Designing a minibinder against a WD40 domain protein from Myxococcia

A site built mostly from beta strands poses two chemical problems: exposed backbone groups need hydrogen-bond partners, and nonpolar side chains must be covered without stranding their charged neighbors. Here the site belonged to the anaphase-promoting complex subunit 4 WD40 domain-containing protein from Myxococcia.

Target sequence: MLCGLLAYCISNTAKVQDMTRHSGGSMSLRGAFLSEDTTLFAGKDVWRMTYSPDQKYITMVINAYKHDSSIALFDAKTGRHIRSFEQEGLFDVEFRSDSQAMIGISSKKSVMWDVNNKKVLLTLHNVESGESPSAIRFSPSGAELAVINTNGILRLWTCP

Starting minibinder: MSLTRSELEELFFEVIYELDEADPDISPKELARRAKERIDAEFEARGLPKAFEAVPAGSAKAEPPEDPSPFAGNFEEVQAYRLTPEADAALQ

Predicted structure:
């Protein structure tokens, strides 16, 4: 029932790009997730479906790259929408290994969210001309953030 | 022998991942130094120009949360590298 419901929602309300794995094994699930809240998808593009590391959550980027983009967070077992995190210019999401924080990666600025209460934990500003992230990853320990920018600058941040 | 920008990005993350897994207590500066060394070595092995030059830390900004938190960490830029113009021109 839950898998059929997401397929129904996708076929009637939104486009979902198949997130076939190119960069790693965390992107193995395709088209099986369901949500009963069809208003999230009405007339919108859905991008970057990802499980959290603890597999309790699924995230999707809604209207990627746009002024009204958001991260939609779902309970992975039930498919119910939990909350959304509004952030302009989103195109990717990276979870911390404990699944309690995630970075919304954006052409404007990247924001680390507390998954449980929707509070901002950190904002990374793109201060140099032409500096926009192409990818951000936590190290496995969670002690570092590695940032690769489109202008050829690589940055390493420490996360105590 | 060529290398794409996407392959460089994957290599950088793989190197960071491997170094951190091998030594979770590695200092962030040593991690950055070893990561640069491994990437420069890969460029040399492929006959490509030197990959990176150092960029002074502090050219990017992290903004702390608006609400105080006893568990909010201090995020600090450890190191930045810039792709050399020669290496950038050599990538596909």
């Amino acid at each position: 029932m839950l898998c059929g419901l997401l397929a129904y929602c996708i076929s009637n309300t939104a486009k979902v790009q198949d997130m076939t794995r190119h960069s790693g094994g965390s992107m193995s699930l395709r088209g099986a997730f369901l949500s009963e809240d069809t208003t999230l998808f009405a007339g919108k593009d859905v991008w970057r479906m990802t499980y959290s590391p603890d597999q309790k959550y699924i995230t999707m980027v809604i209207n990627a790259y746009k002024h009204d983009s958001s991260i939609a967070l779902f309970d992975a077992k039930t498919g119910r929408h939990i909350r959304s995190f509004e952030q302009e210019g989103l195109f990717d999401v990276e979870f911390r290994s404990d699944s309690q924080a995630m970075i919304g990666i954006s052409s404007k600025k990247s924001v680390m969210w507390d998954v449980n209460n929707k509070k901002v934990l950190l904002t990374l500003h793109n201060v140099e001309s032409g500096e926009s992230p192409s990818a951000i990853r936590f190290s496995p320990s969670g002690a570092e953030l590695a940032v690769i920018n489109t202008n050829g600058i690589l940055r390493l941040w420490t996360c105590p | 022998m060529s290398l794409t920008r996407s392959e460089l990005e994957e290599l950088f993350f793989e190197v960071i991942y491997e170094l951190d897994e091998a030594d979770p207590d590695i200092s962030p500066k040593e991690l950055a130094r070893r990561a640069k060394e491994r990437i420069d070595a890969e460029f040399e092995a492929r006959g490509l120009p030197k990959a990176f030059e150092a960029v002074p830390a502090g050219s990017a900004k992290a903004e702390p949360p608006e609400d105080p938190s006893p568990f909010a960490g201090n995020f600090e830029e450890v190191q930045a590298y810039r792709l050399t113009p020669e290496a950038d021109a050599a990538l596909q």

Nothing was measured; all structures and effects on binding were computed. The 92-residue binder met the target mainly through its first helix and its second and third strands. Each step made substitutions in the template, the best binder so far.

The first step, F12→R, Y17→L and V78→G, was predicted to impair binding greatly. In the first helix, F12 had covered target A146, I148 and L154, and Y17 had rested on target P140, while V78 in the third strand had paired with target L156. The variant could not be placed reliably. A charge on a nonpolar patch and a flexible glycine in a strand were both plausible causes.

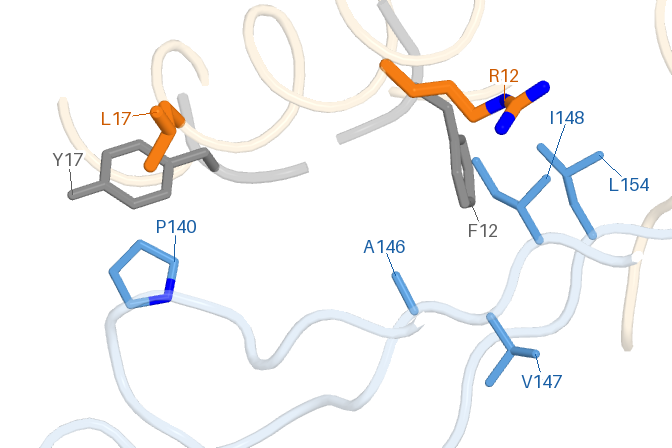
F12→R and Y17→L are overlaid on the earlier pose near target P140, A146, I148 and L154, with old side chains gray, new ones orange and target residues blue. Throughout, dashed lines are the polar contacts of just the one model drawn; a bond that most other predictions lack is treated as absent in the text.

S59→K with V78→S was computed to be unfavorable. Binder loop residue S59 had hydrogen-bonded to target R155, and V78 had lain against target L156 and T158. No dependable pose emerged, but lysine may have repelled the arginine, and serine lacks valine's nonpolar bulk and preference for strands.

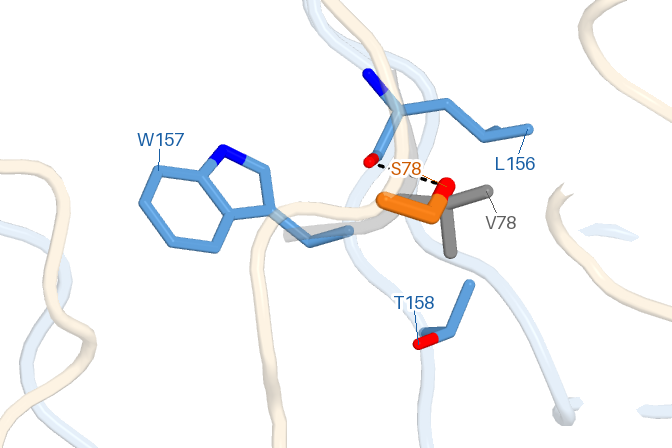
V78→S is shown beside target L156, W157 and T158.

L8→F with N74→Y was predicted to improve binding greatly, and this design became the template. In the first helix, L8 had made no lasting contact, whereas F8 reached target L154. Binder loop residue N74 had only grazed the surface, whereas Y74 lay against target P160 and made a backbone hydrogen bond to target T158. Binder R5 also gained a hydrogen bond to target N149, though some packing elsewhere was lost. Both rings plausibly filled unused space, but their contributions could not be separated.

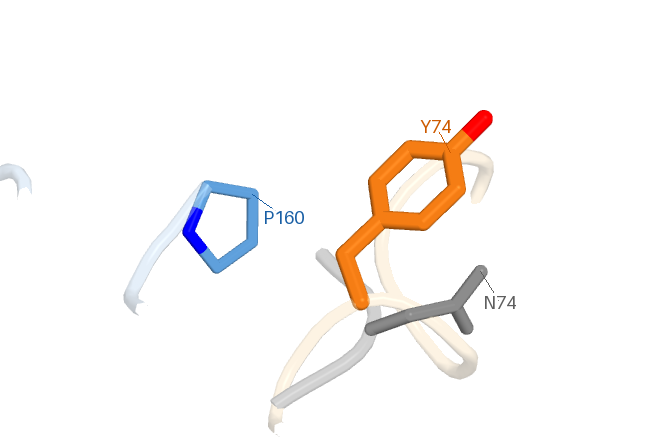
N74→Y is shown with target P160.

Next came P28→G, A32→G and V55→I, which were computed to be favorable and were carried forward. In the second helix, P28 had rested on target T158; both glycines only skimmed the target, as did loop residue I55. Binder F52 and Q79 gained packing against target L154 and L156, respectively, so smaller helix residues may have let their neighbors settle.

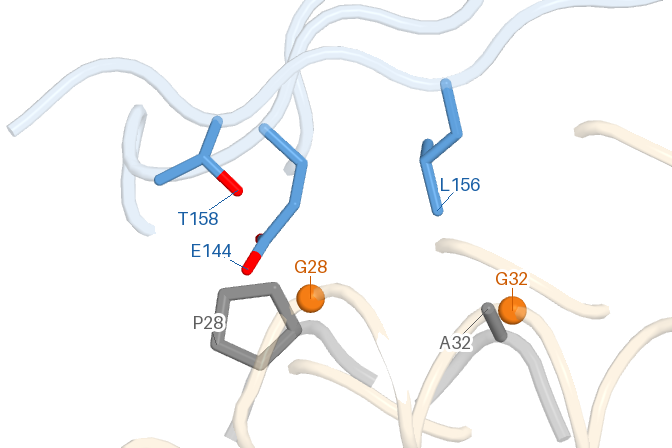
P28→G and A32→G appear near target E144, L156 and T158.

G28→F, G32→E and F75→Y together were computed to be strongly unfavorable. F28 now pressed on target L156, E32 found no stable partner, and loop residue Y75 added a hydrogen bond to the backbone of target G142. Meanwhile, binder V78 lost its packing on target L156, and binder F13 lost target I136. Bulk in the second helix may have displaced better contacts.

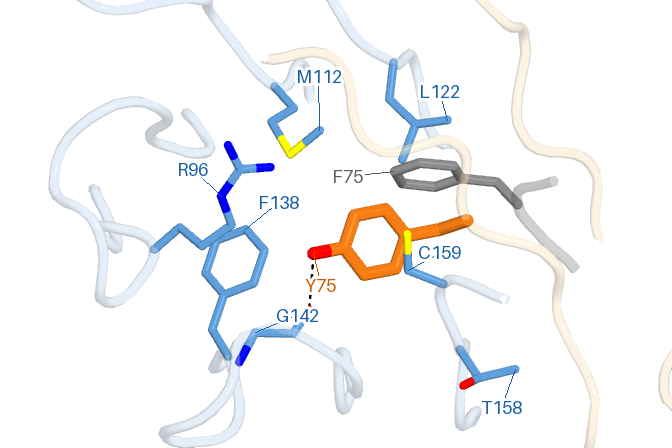
F75→Y is shown among target M112, L122, G142 and C159.

The pair F12→Q and F52→M was predicted to impair binding. Q12 kept target I148 but lost target L154, which M52 in the first strand still touched, as F52 had. Binder F8 also lost that leucine. A polar amide was probably a poor replacement for a ring on this hydrophobic patch.

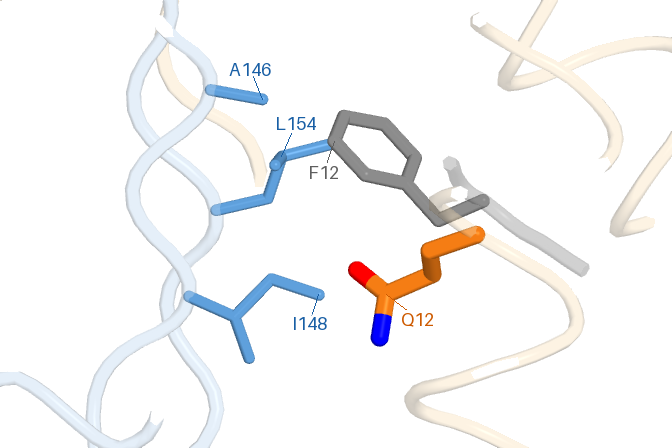
F12→Q is shown against target A146, I148 and L154.

F52→L with Q79→K was predicted to improve binding and gave the new template. L52 only brushed target L154, where F52 had packed. K79 in the third strand kept the backbone pairing with target L156 but gave up glutamine's packing there. These contacts did not explain the gain.

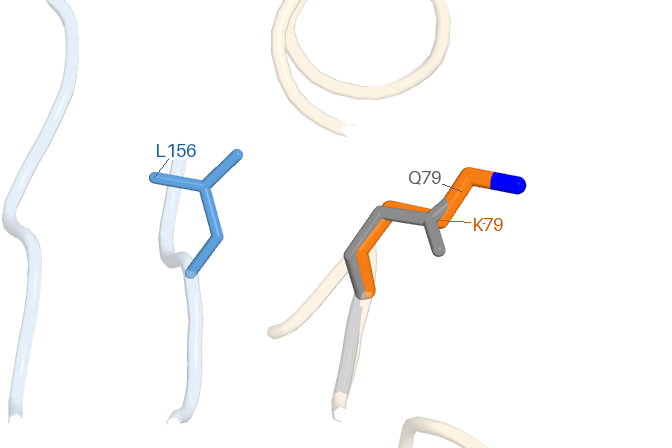
Q79→K appears beside target L156.

D40→E with S59→E left predicted binding about the same, so the template stayed. Binder position 40, in the second helix, had no stable contact with either side chain. E59 lost serine's hydrogen bond to target R155 and merely grazed target V127, suggesting that the bond was dispensable.

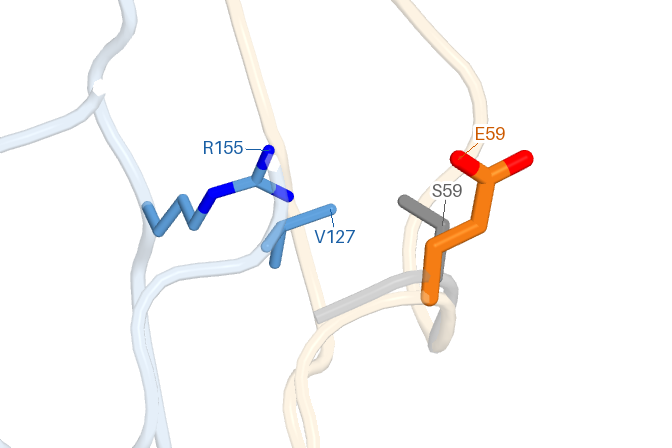
S59→E is shown with target V127 and R155.

The step combining F71→Y and Y81→I was computed to be unfavorable. Loop residue Y71 went beyond phenylalanine's glancing contact to lie on target M112 and L121. I81 in the third strand kept its backbone bond to target L154 and added packing there, while binder D20 lost packing on target S141. The contacts offered no clear cause, and added packing did not guarantee a better prediction.

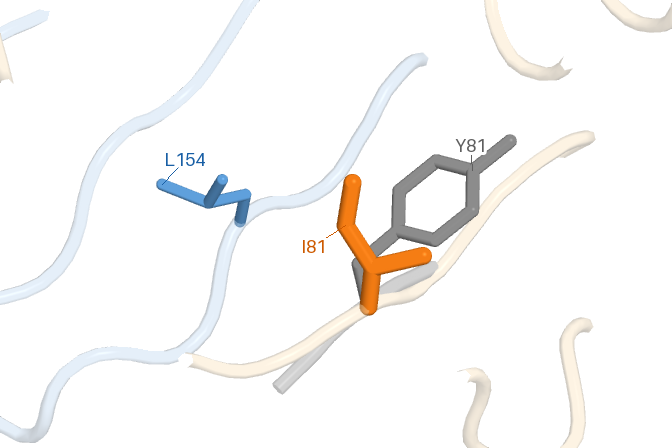
Y81→I is shown next to target L154.

D40→E, S59→E and P64→L were computed to be roughly neutral and were not kept. E40 stayed free of the target and E59 again let go of target R155. Loop residue L64 approached target L121 and L122, which proline had not engaged, but apparently too lightly to matter.

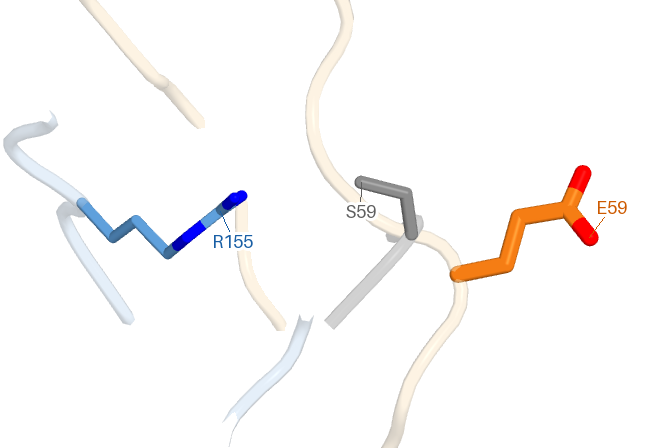
S59→E appears near target R155.

S59→M with R82→K was predicted to impair binding. M59 lost the hydrogen bond to target R155, while K82 in the third strand skimmed target G152 and I153, as arginine had. Because the glutamate variants had lost the same bond without penalty, the cause remained unclear.

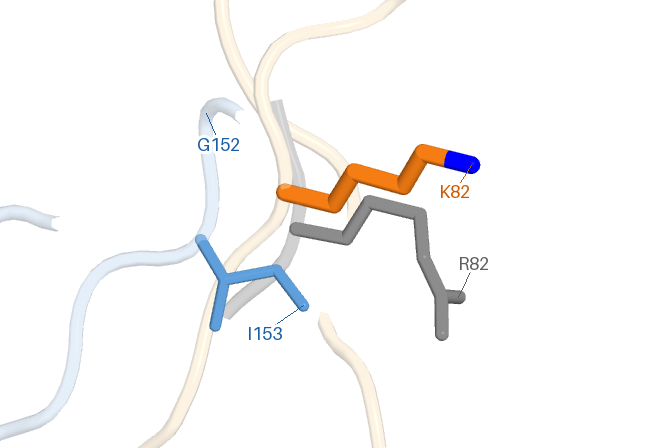
R82→K is shown beside target G152 and I153.

With A57→T and S59→E, predicted binding was essentially unchanged, and the template stood. Neither residue at binder loop position 57 engaged the target. E59 lay near target R155 without forming a salt bridge, a reminder that nearby opposite charges need not pair.

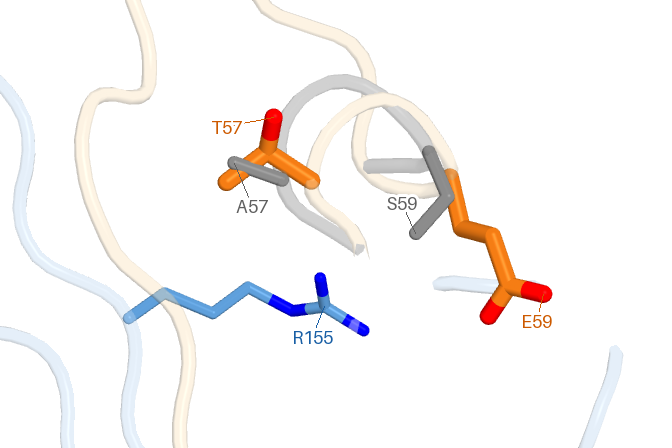
A57→T and S59→E are shown with target R155.

S59→E, K61→E and E77→L were computed to make little difference and were not adopted. E59 lost its bond to target R155, and E61 in the second strand lost the backbone pairing with target H125. L77 in the third strand gave up a salt bridge to target R155 but still lay against target R155 and W157. Packing may have mattered more than charge there, since water competes for exposed ion pairs.

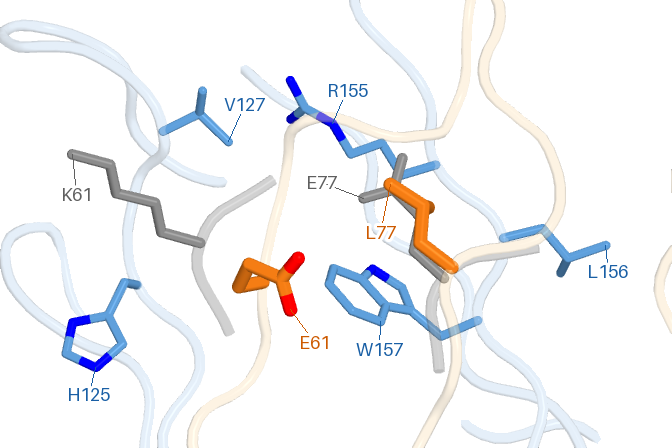
E77→L and K61→E appear among target H125, R155 and W157.

F13→Y with A62→L was predicted to impair binding severely. In the first helix, F13 had nestled among target A135, I136, R137, A146 and I148. Y13 hydrogen-bonded to the backbone of target A135 but lost target I136, and binder E10 lost its salt bridge to target R137. In the second strand, L62 kept target W157 and added target L124, while binder P65 lost target L121. Either enlargement could have disturbed a close fit.

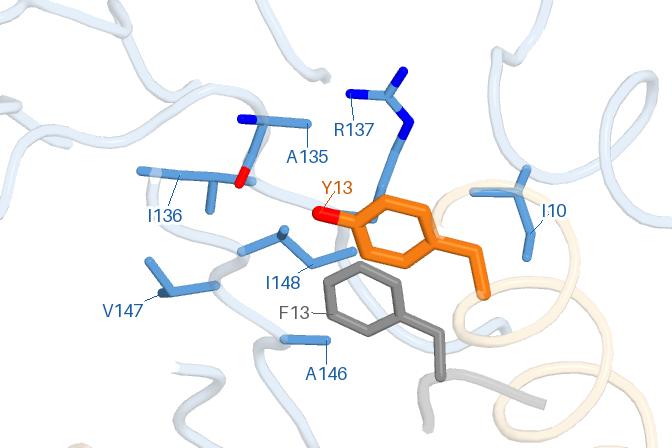
F13→Y is shown among target A135, I136, R137, A146 and I148.

E9→I with F75→Y was computed to be about neutral and was not retained. In the first helix, I9 kept contact with target I148 but lost the hydrogen bond to target S134. Y75 again bonded to the backbone of target G142. Unless opposing effects cancelled, tyrosine was tolerated, which pointed to G28→F or G32→E as the source of the earlier large loss.

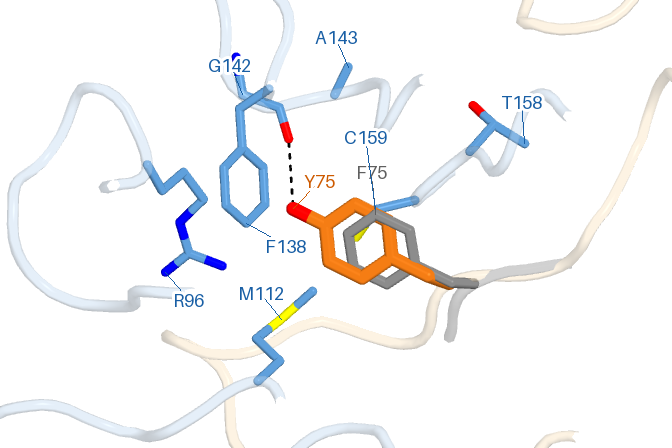
F75→Y appears with target M112, F138, G142 and C159.

The best design overall carried L8→F, P28→G, A32→G, F52→L, V55→I, N74→Y and Q79→K, and was predicted to bind far better than the start.

Final sequence: MSLTRSEFEELFFEVIYELDEADPDISGKELGRRAKERIDAEFEARGLPKALEAIPAGSAKAEPPEDPSPFAGYFEEVKAYRLTPEADAALQ

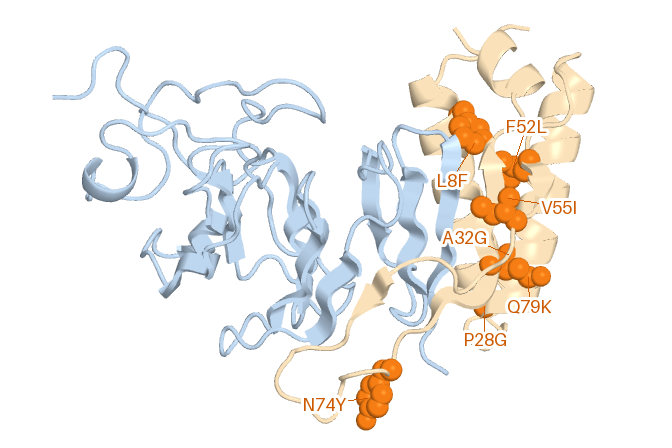
The final complex shows the target in pale blue and the binder in pale orange, with side chains that differ from the start as orange spheres.

The predictions favored a binder with phenylalanines at 8, 12 and 13 covering the nonpolar surface around target I136, I148 and L154. They also favored backbone pairing from binder 76, 78, 79, 81 and 83 along target G152 to T158, with a strand-forming valine at 78, and a second strand beside target T123 and H125. Aromatic loop residues at binder 74 and 75, glycines at 28 and 32, leucine at 52 and lysine at 79 belonged to the preferred combination, although no substitution was tested alone.

Side-chain polar bonds from binder 9, 59 and 77 appeared negotiable. The predictions disfavored designs with a polar or charged residue at binder 12, glycine or serine at 78, bulk at 28 and 32, or tyrosine at 13 together with leucine at 62. Added contacts were not favored when they disturbed the existing aromatic packing.